Researcher: The target is an antitoxin Xre/MbcA/ParS-like toxin-binding domain-containing protein from Microvirga.

Target sequence: MPLNGSDREFTPYTAEKVDPLVDQAITHLERQIEQLRSLKGATPEIAMVIGKAHEIFGDLGALWLVRQNQVLQARPLDLIAQGKTDQVLQLLGQIEYGVYV

Starting nanobody, numbered sequentially: QVQLQESGGGLVQAGDSLRLSCTTSGSIDGILWTGWFRQAPGEEREFGASILGGGSLRYADSVKGRFTISRDNAKNTVYLQMNSLKAEDTAVYYCAALKLPDADTFALKLYWGQGTQVTVSS

Backbone model:
């Protein structure tokens, strides 16, 4: 679509049509921000995992806890809530020492 | 995409010191940690030392107190200072870098250098 539309009466992309797509992306990011905020005031168990993830990933460490992880097939935070913190720490240790990546 | 170049290996006597260098180049954005592994003849490659993404240092128990890892960010270079070398430190030393090419999925990739030989004779 090389032309923005005057003599063919169609423009496939207008602000009206794309603003909802931008809003959808914003909404997805806002959900991630809210999940991150929920980590504040962490229990000692969650705080330990946050600290370990920060040691490994730096500033991305807390984000790692709330994102779907392909190796764990879950968010790390959800496994912690299920009492499976040992699996989360095992993966972090593997990454930390370059054993399984 | 990421190239790792080791240097500084050689033949030394037990008790001597040696400093290895690893220079990273190419697509270096997203490197989370850089470290050293080593492989003795007939053995599996094993972890030696690393600088983690948060800046913390890690060492294998066999090298703690003798080896020091450090970084010069201006030169994109990581150093391994090896003191009080022992015959059992004889190995090919490999630089490795863990890179995060995609933060959305936390996909990780480990890059390796060609290795530099360290031989410690008694």

Modeller: Every structure and effect on binding here is a computed prediction, not a measurement.

Researcher: Does L52F/G54N/R58H, in the nanobody's CDR2, bring stronger binding than the start?

Modeller: No, predicted binding weakens. Neither version docks convincingly, so contacts cannot explain why. The start remains the current lead.

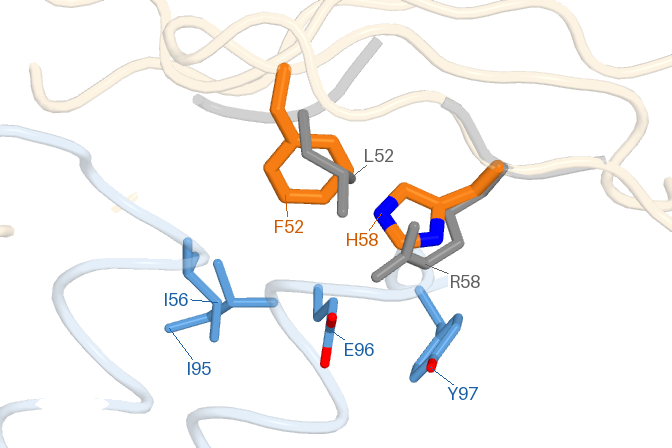
R58H and L52F near target I56, I95, E96 and Y97, with the old binder laid onto the new pose, old side chains gray, new ones orange and target residues blue. Here and below, any dashes link polar atoms that lie close in one sampled model; the discussion ignores those that don't recur across predictions.

Researcher: What's the binding outcome of W33T/D104E/L110Q?

Modeller: A predicted improvement, making this the current lead. A credible pose appears: T33 in CDR1 grazes target I56, while CDR3's E104 and Q110 brush target R67 and Y100. Such light contacts don't reveal which substitution matters.

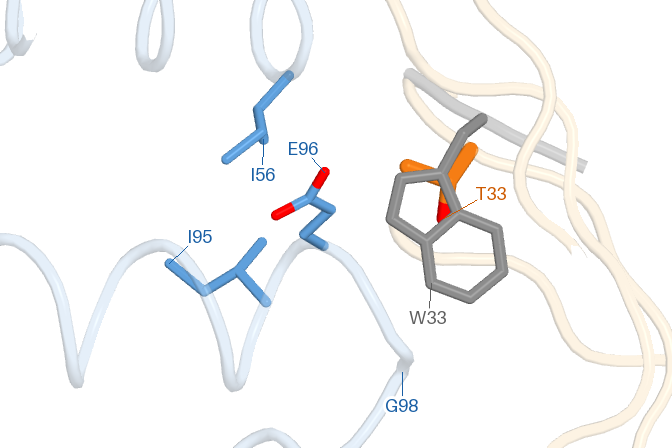
W33T with target I56, I95, E96 and G98.

Researcher: How would you describe the impact of G54R/P101L?

Modeller: Positive, by prediction, and both carry forward. In CDR2, G54 made a backbone hydrogen bond with target E55. The long arginine instead hydrogen-bonds to target H54 and lies against H54, E55 and G58. CDR3 position 101 has no lasting contact either way. Elsewhere, binder S50 gains a hydrogen bond to the target's E96 backbone, L98 meets target I95, and E104 forms a salt bridge with target R67, although contacts with target I56 and F57 are lost.

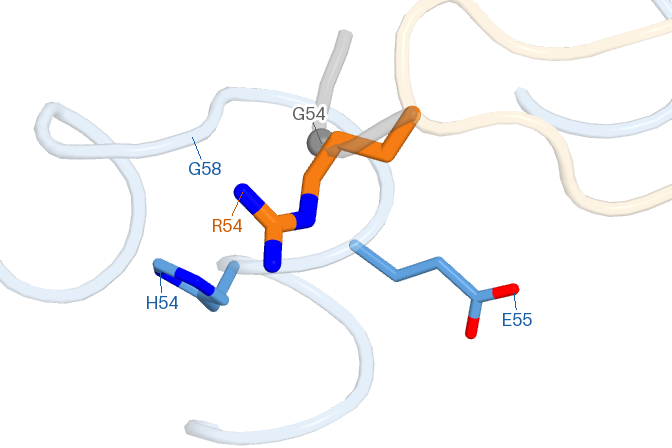
G54R with target H54, E55 and G58.

Researcher: Does L32S/S50R/L98F bind more strongly than the current lead?

Modeller: No, predicted binding is about level, so the lead stays. The pose moves. R50 trades serine's backbone hydrogen bond for salt bridges with target E55 and E96, but sits near the positive target K52. S32 hydrogen-bonds to the target's I56 backbone, where leucine made side-chain contact, and F98 leaves target I95 and Y100 for I56 and E96. Gains and losses may cancel.

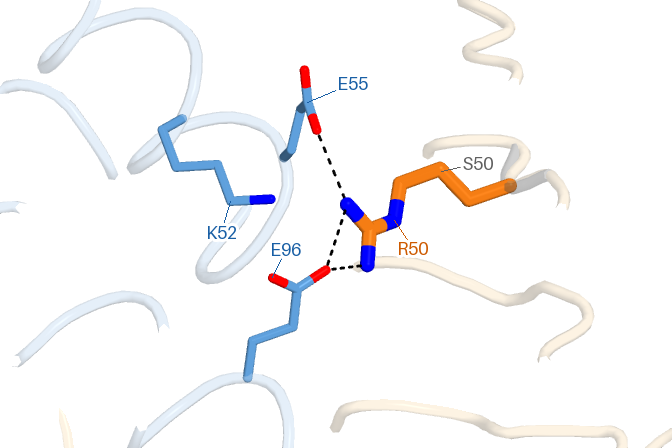
S50R with target K52, E55 and E96, the old binder laid onto the new pose.

Researcher: What comes of S56P/A103V/L108V?

Modeller: A reduction in predicted binding. In CDR3, V103 keeps alanine's contacts, but the shorter V108 holds only target Y100 and loses I95, suggesting that leucine's reach matters. In CDR2, P56 gives up a faint touch on target E55, and binder S50 loses its hydrogen bond, so the blame may be shared.

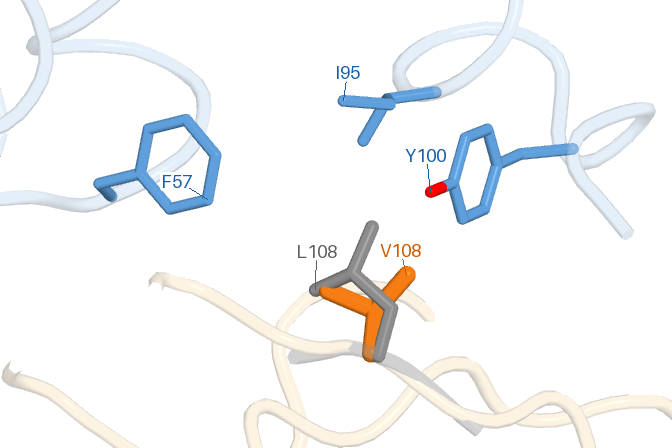
L108V with target F57, I95 and Y100.

Researcher: How does L98Y/E104L/F106M affect binding?

Modeller: Very negatively, the prediction says, with no reliable pose left. Three CDR3 contacts change together: L98 against target I95 and Y100, E104's salt bridge, and F106 against target F57, L60, L63, W64 and R67. Flexible methionine may fill that largely hydrophobic patch less well than a ring.

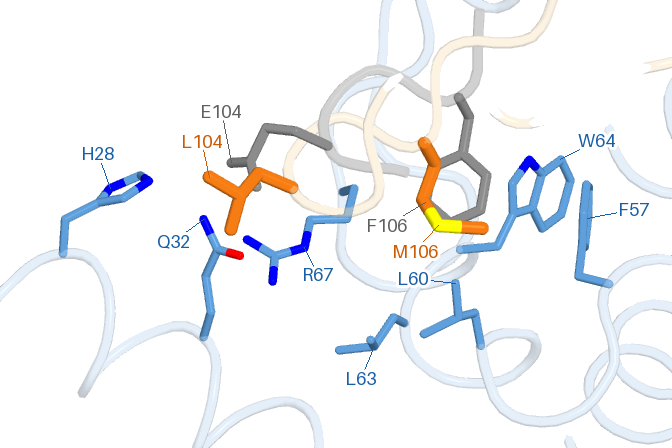
F106M and E104L with target H28, Q32, F57, L60, L63, W64 and R67.

Researcher: Does L32W/S56N/E104W strengthen binding?

Modeller: No, predicted binding weakens sharply and the docking becomes uncertain. Tryptophan may be too bulky where L32 rested on target I56 and F57, and at 104 it cannot pair charges with target R67. Binder S56 had only grazed target E55.

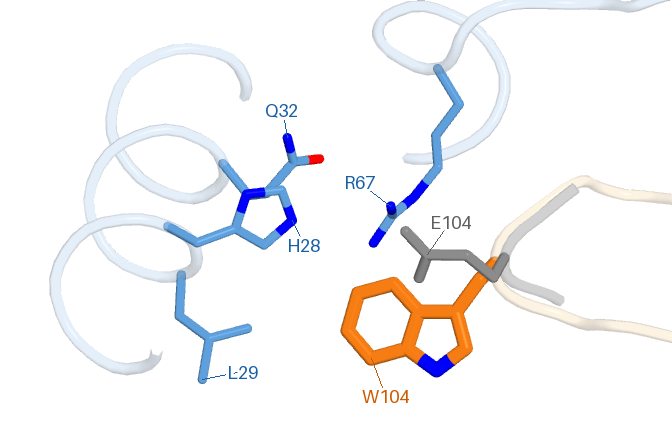
E104W with target H28, L29, Q32 and R67.

Researcher: What's the outcome of T33V/L100I?

Modeller: No meaningful shift in predicted binding, so neither is kept. Valine, shaped like threonine, retains contact with target E96 and adds G98. In CDR3, I100 skims target F57 and L60 just as leucine did.

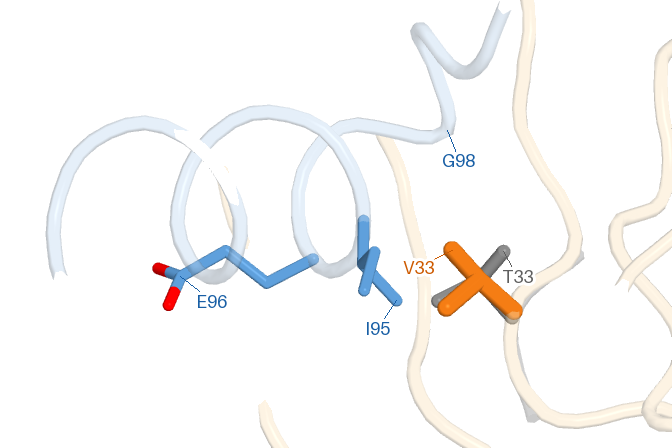
T33V with target I95, E96 and G98.

Researcher: How would you describe the effect of R58K/A107P?

Modeller: Positive for predicted binding, and this becomes the current lead. In CDR2, R58 formed salt bridges with target E55 and E96 but lay close to target K52. Lysine rests on target E96 and Y97 with neither the bridges nor that repulsion. P107 meets target Q70, where alanine had no stable contact, and may stiffen CDR3. Binder T33 also gains a hydrogen bond to the target's I95 backbone, while E104 loses its backbone bond to target R67. Either substitution could be responsible.

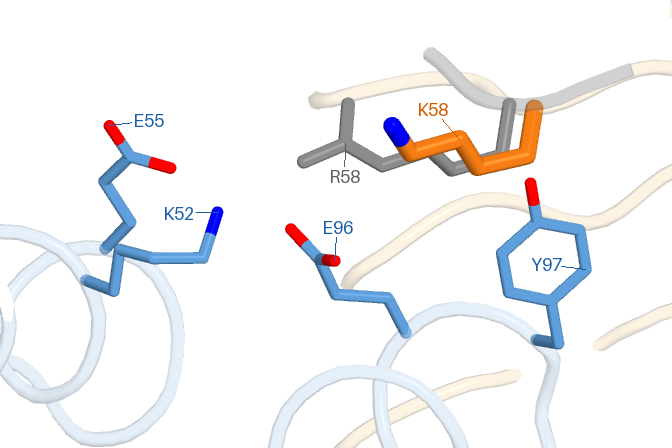
R58K with target K52, E55, E96 and Y97.

Researcher: Does T105Q/F106Y/Q110K improve on the current lead?

Modeller: No, predicted binding falls steeply. Q105 preserves the backbone hydrogen bond with target Q70. K110 keeps the bond to target G98 and adds one to Y100, but leaves V99. Y106 hydrogen-bonds to the target's W64 backbone yet loses L60 and L63, so accommodating its hydroxyl may cost hydrophobic contact.

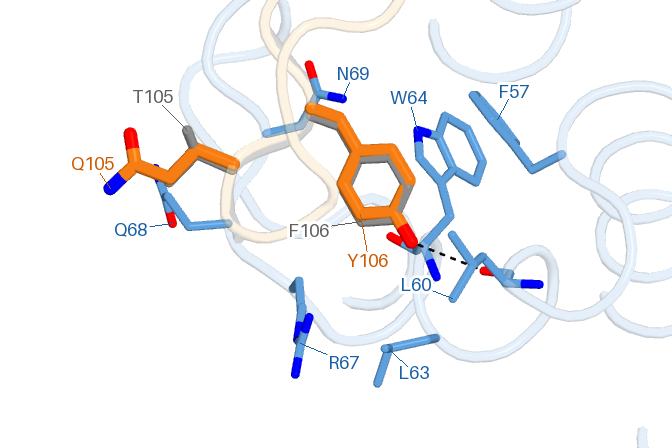
F106Y and T105Q with target F57, L60, L63, W64, R67, Q68 and N69.

Researcher: What results from I28T/T34M?

Modeller: No real change in predicted binding, and the lead stands. Neither CDR1 position holds a contact with the target, before or after.

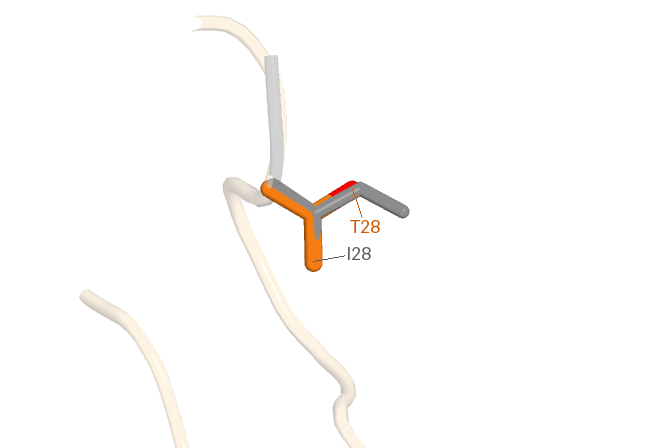
I28T, with no target residue close enough to draw.

Researcher: What impact does A103W/L108F have?

Modeller: A strongly negative one, as modelled. Both larger rings keep the old contacts and add more: W103 reaches target F57, and F108 reaches target F57 and V71. But binder F106 loses target L60. The extra bulk may crowd a surface that was already well filled.

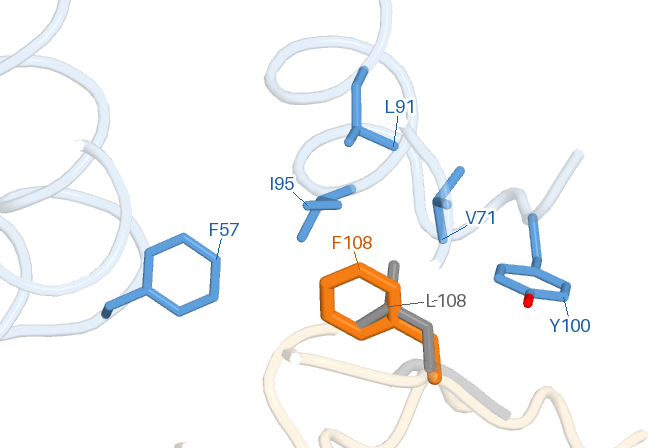
L108F with target F57, V71, L91, I95 and Y100.

Researcher: Does L98M/F106W give stronger binding?

Modeller: No, it is predicted to be weaker. M98 keeps target I95 and Y100, exchanging G98 for V99. W106 retains the hydrophobic patch but loses target R67, and binder A103 slips off target L60. The larger ring may displace its neighbour, though this step doesn't isolate it.

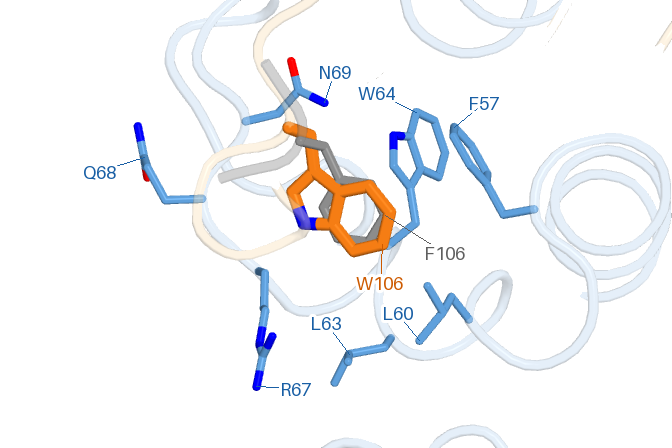
F106W with target F57, L60, L63, W64, R67, Q68 and N69.

Researcher: What's the outcome of E104L/P107S?

Modeller: Reduced binding, by prediction. L104 makes a backbone hydrogen bond to target R67 in place of the salt bridge, and S107 loses proline's contact with target Q70. Binder A103 and T105 also lose their backbone bonds to those target residues, suggesting that this stretch of CDR3 loosens.

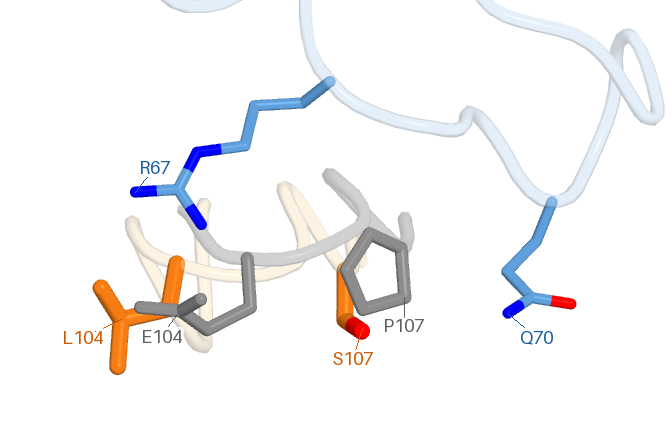
E104L and P107S with target R67 and Q70.

Researcher: How would you rate K58R/L98S/Q110K?

Modeller: Strongly negative in the prediction, with no dependable pose. Small, polar serine probably cannot replace L98 against target I95, G98 and Y100. The step also alters binder Q110, which held target G98 and V99, and restores the arginine that previously sat near target K52.

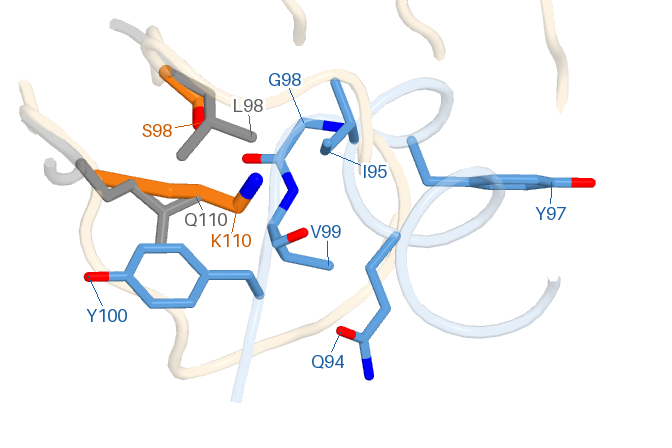
L98S and Q110K with target Q94, I95, Y97, G98, V99 and Y100, the variant laid onto the earlier design's pose.

Researcher: Does S50R/L100I/F106L beat the current lead?

Modeller: No, predicted binding is far weaker, and no clear pose emerges. Binder S50 had bonded to the target's E96 backbone, and L100 touched target F57. S50R and L100I each appeared in neutral steps on an earlier lead, which casts suspicion on F106L: leucine may be too small to span target F57, L60, L63, W64 and R67.

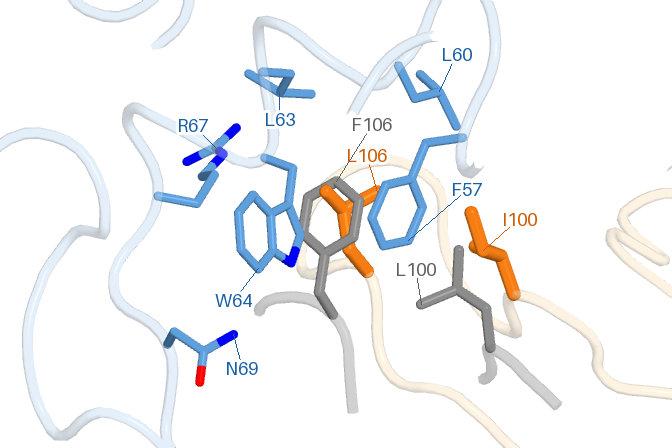
F106L and L100I with target F57, L60, L63, W64, R67 and N69.

Researcher: Which design is best overall?

Modeller: The one carrying W33T/G54R/R58K/P101L/D104E/A107P/L110Q. It is predicted to bind far better than the start, with moderate confidence in its interface.

Final sequence: QVQLQESGGGLVQAGDSLRLSCTTSGSIDGILTTGWFRQAPGEEREFGASILGRGSLKYADSVKGRFTISRDNAKNTVYLQMNSLKAEDTAVYYCAALKLLDAETFPLKQYWGQGTQVTVSS

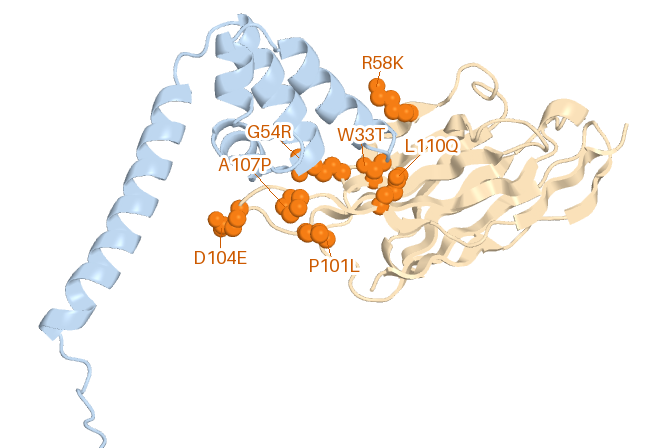
The whole final complex, target pale blue and binder pale orange, with side chains that differ from the start as orange spheres.

Researcher: What does this target want from a binder?

Modeller: The predictions favor well-fitted hydrophobic side chains: phenylalanine at binder 106 against target F57, L60, L63 and W64, leucines at 98 and 108 against target I95 and Y100, and leucine at 32 against target F57 and I95. Framework F37 and F47 cover target V99 and Y97.

Around these, they favor binder T33, S50 and Q110 hydrogen-bonding to the target's backbone at I95, E96 and G98, with R54 at target H54 and K58 along target E96 and Y97. In CDR3, a small A103, an acidic E104, the T105 backbone and P107 hold target R67 and Q70.

They disfavor replacing binder F106, removing the charge at 104, or enlarging 103 and 108 together, though all of these came in combined substitutions. Arginine near target K52 brings repulsion along with its salt bridges, and extra contacts alone do not mean stronger predicted binding.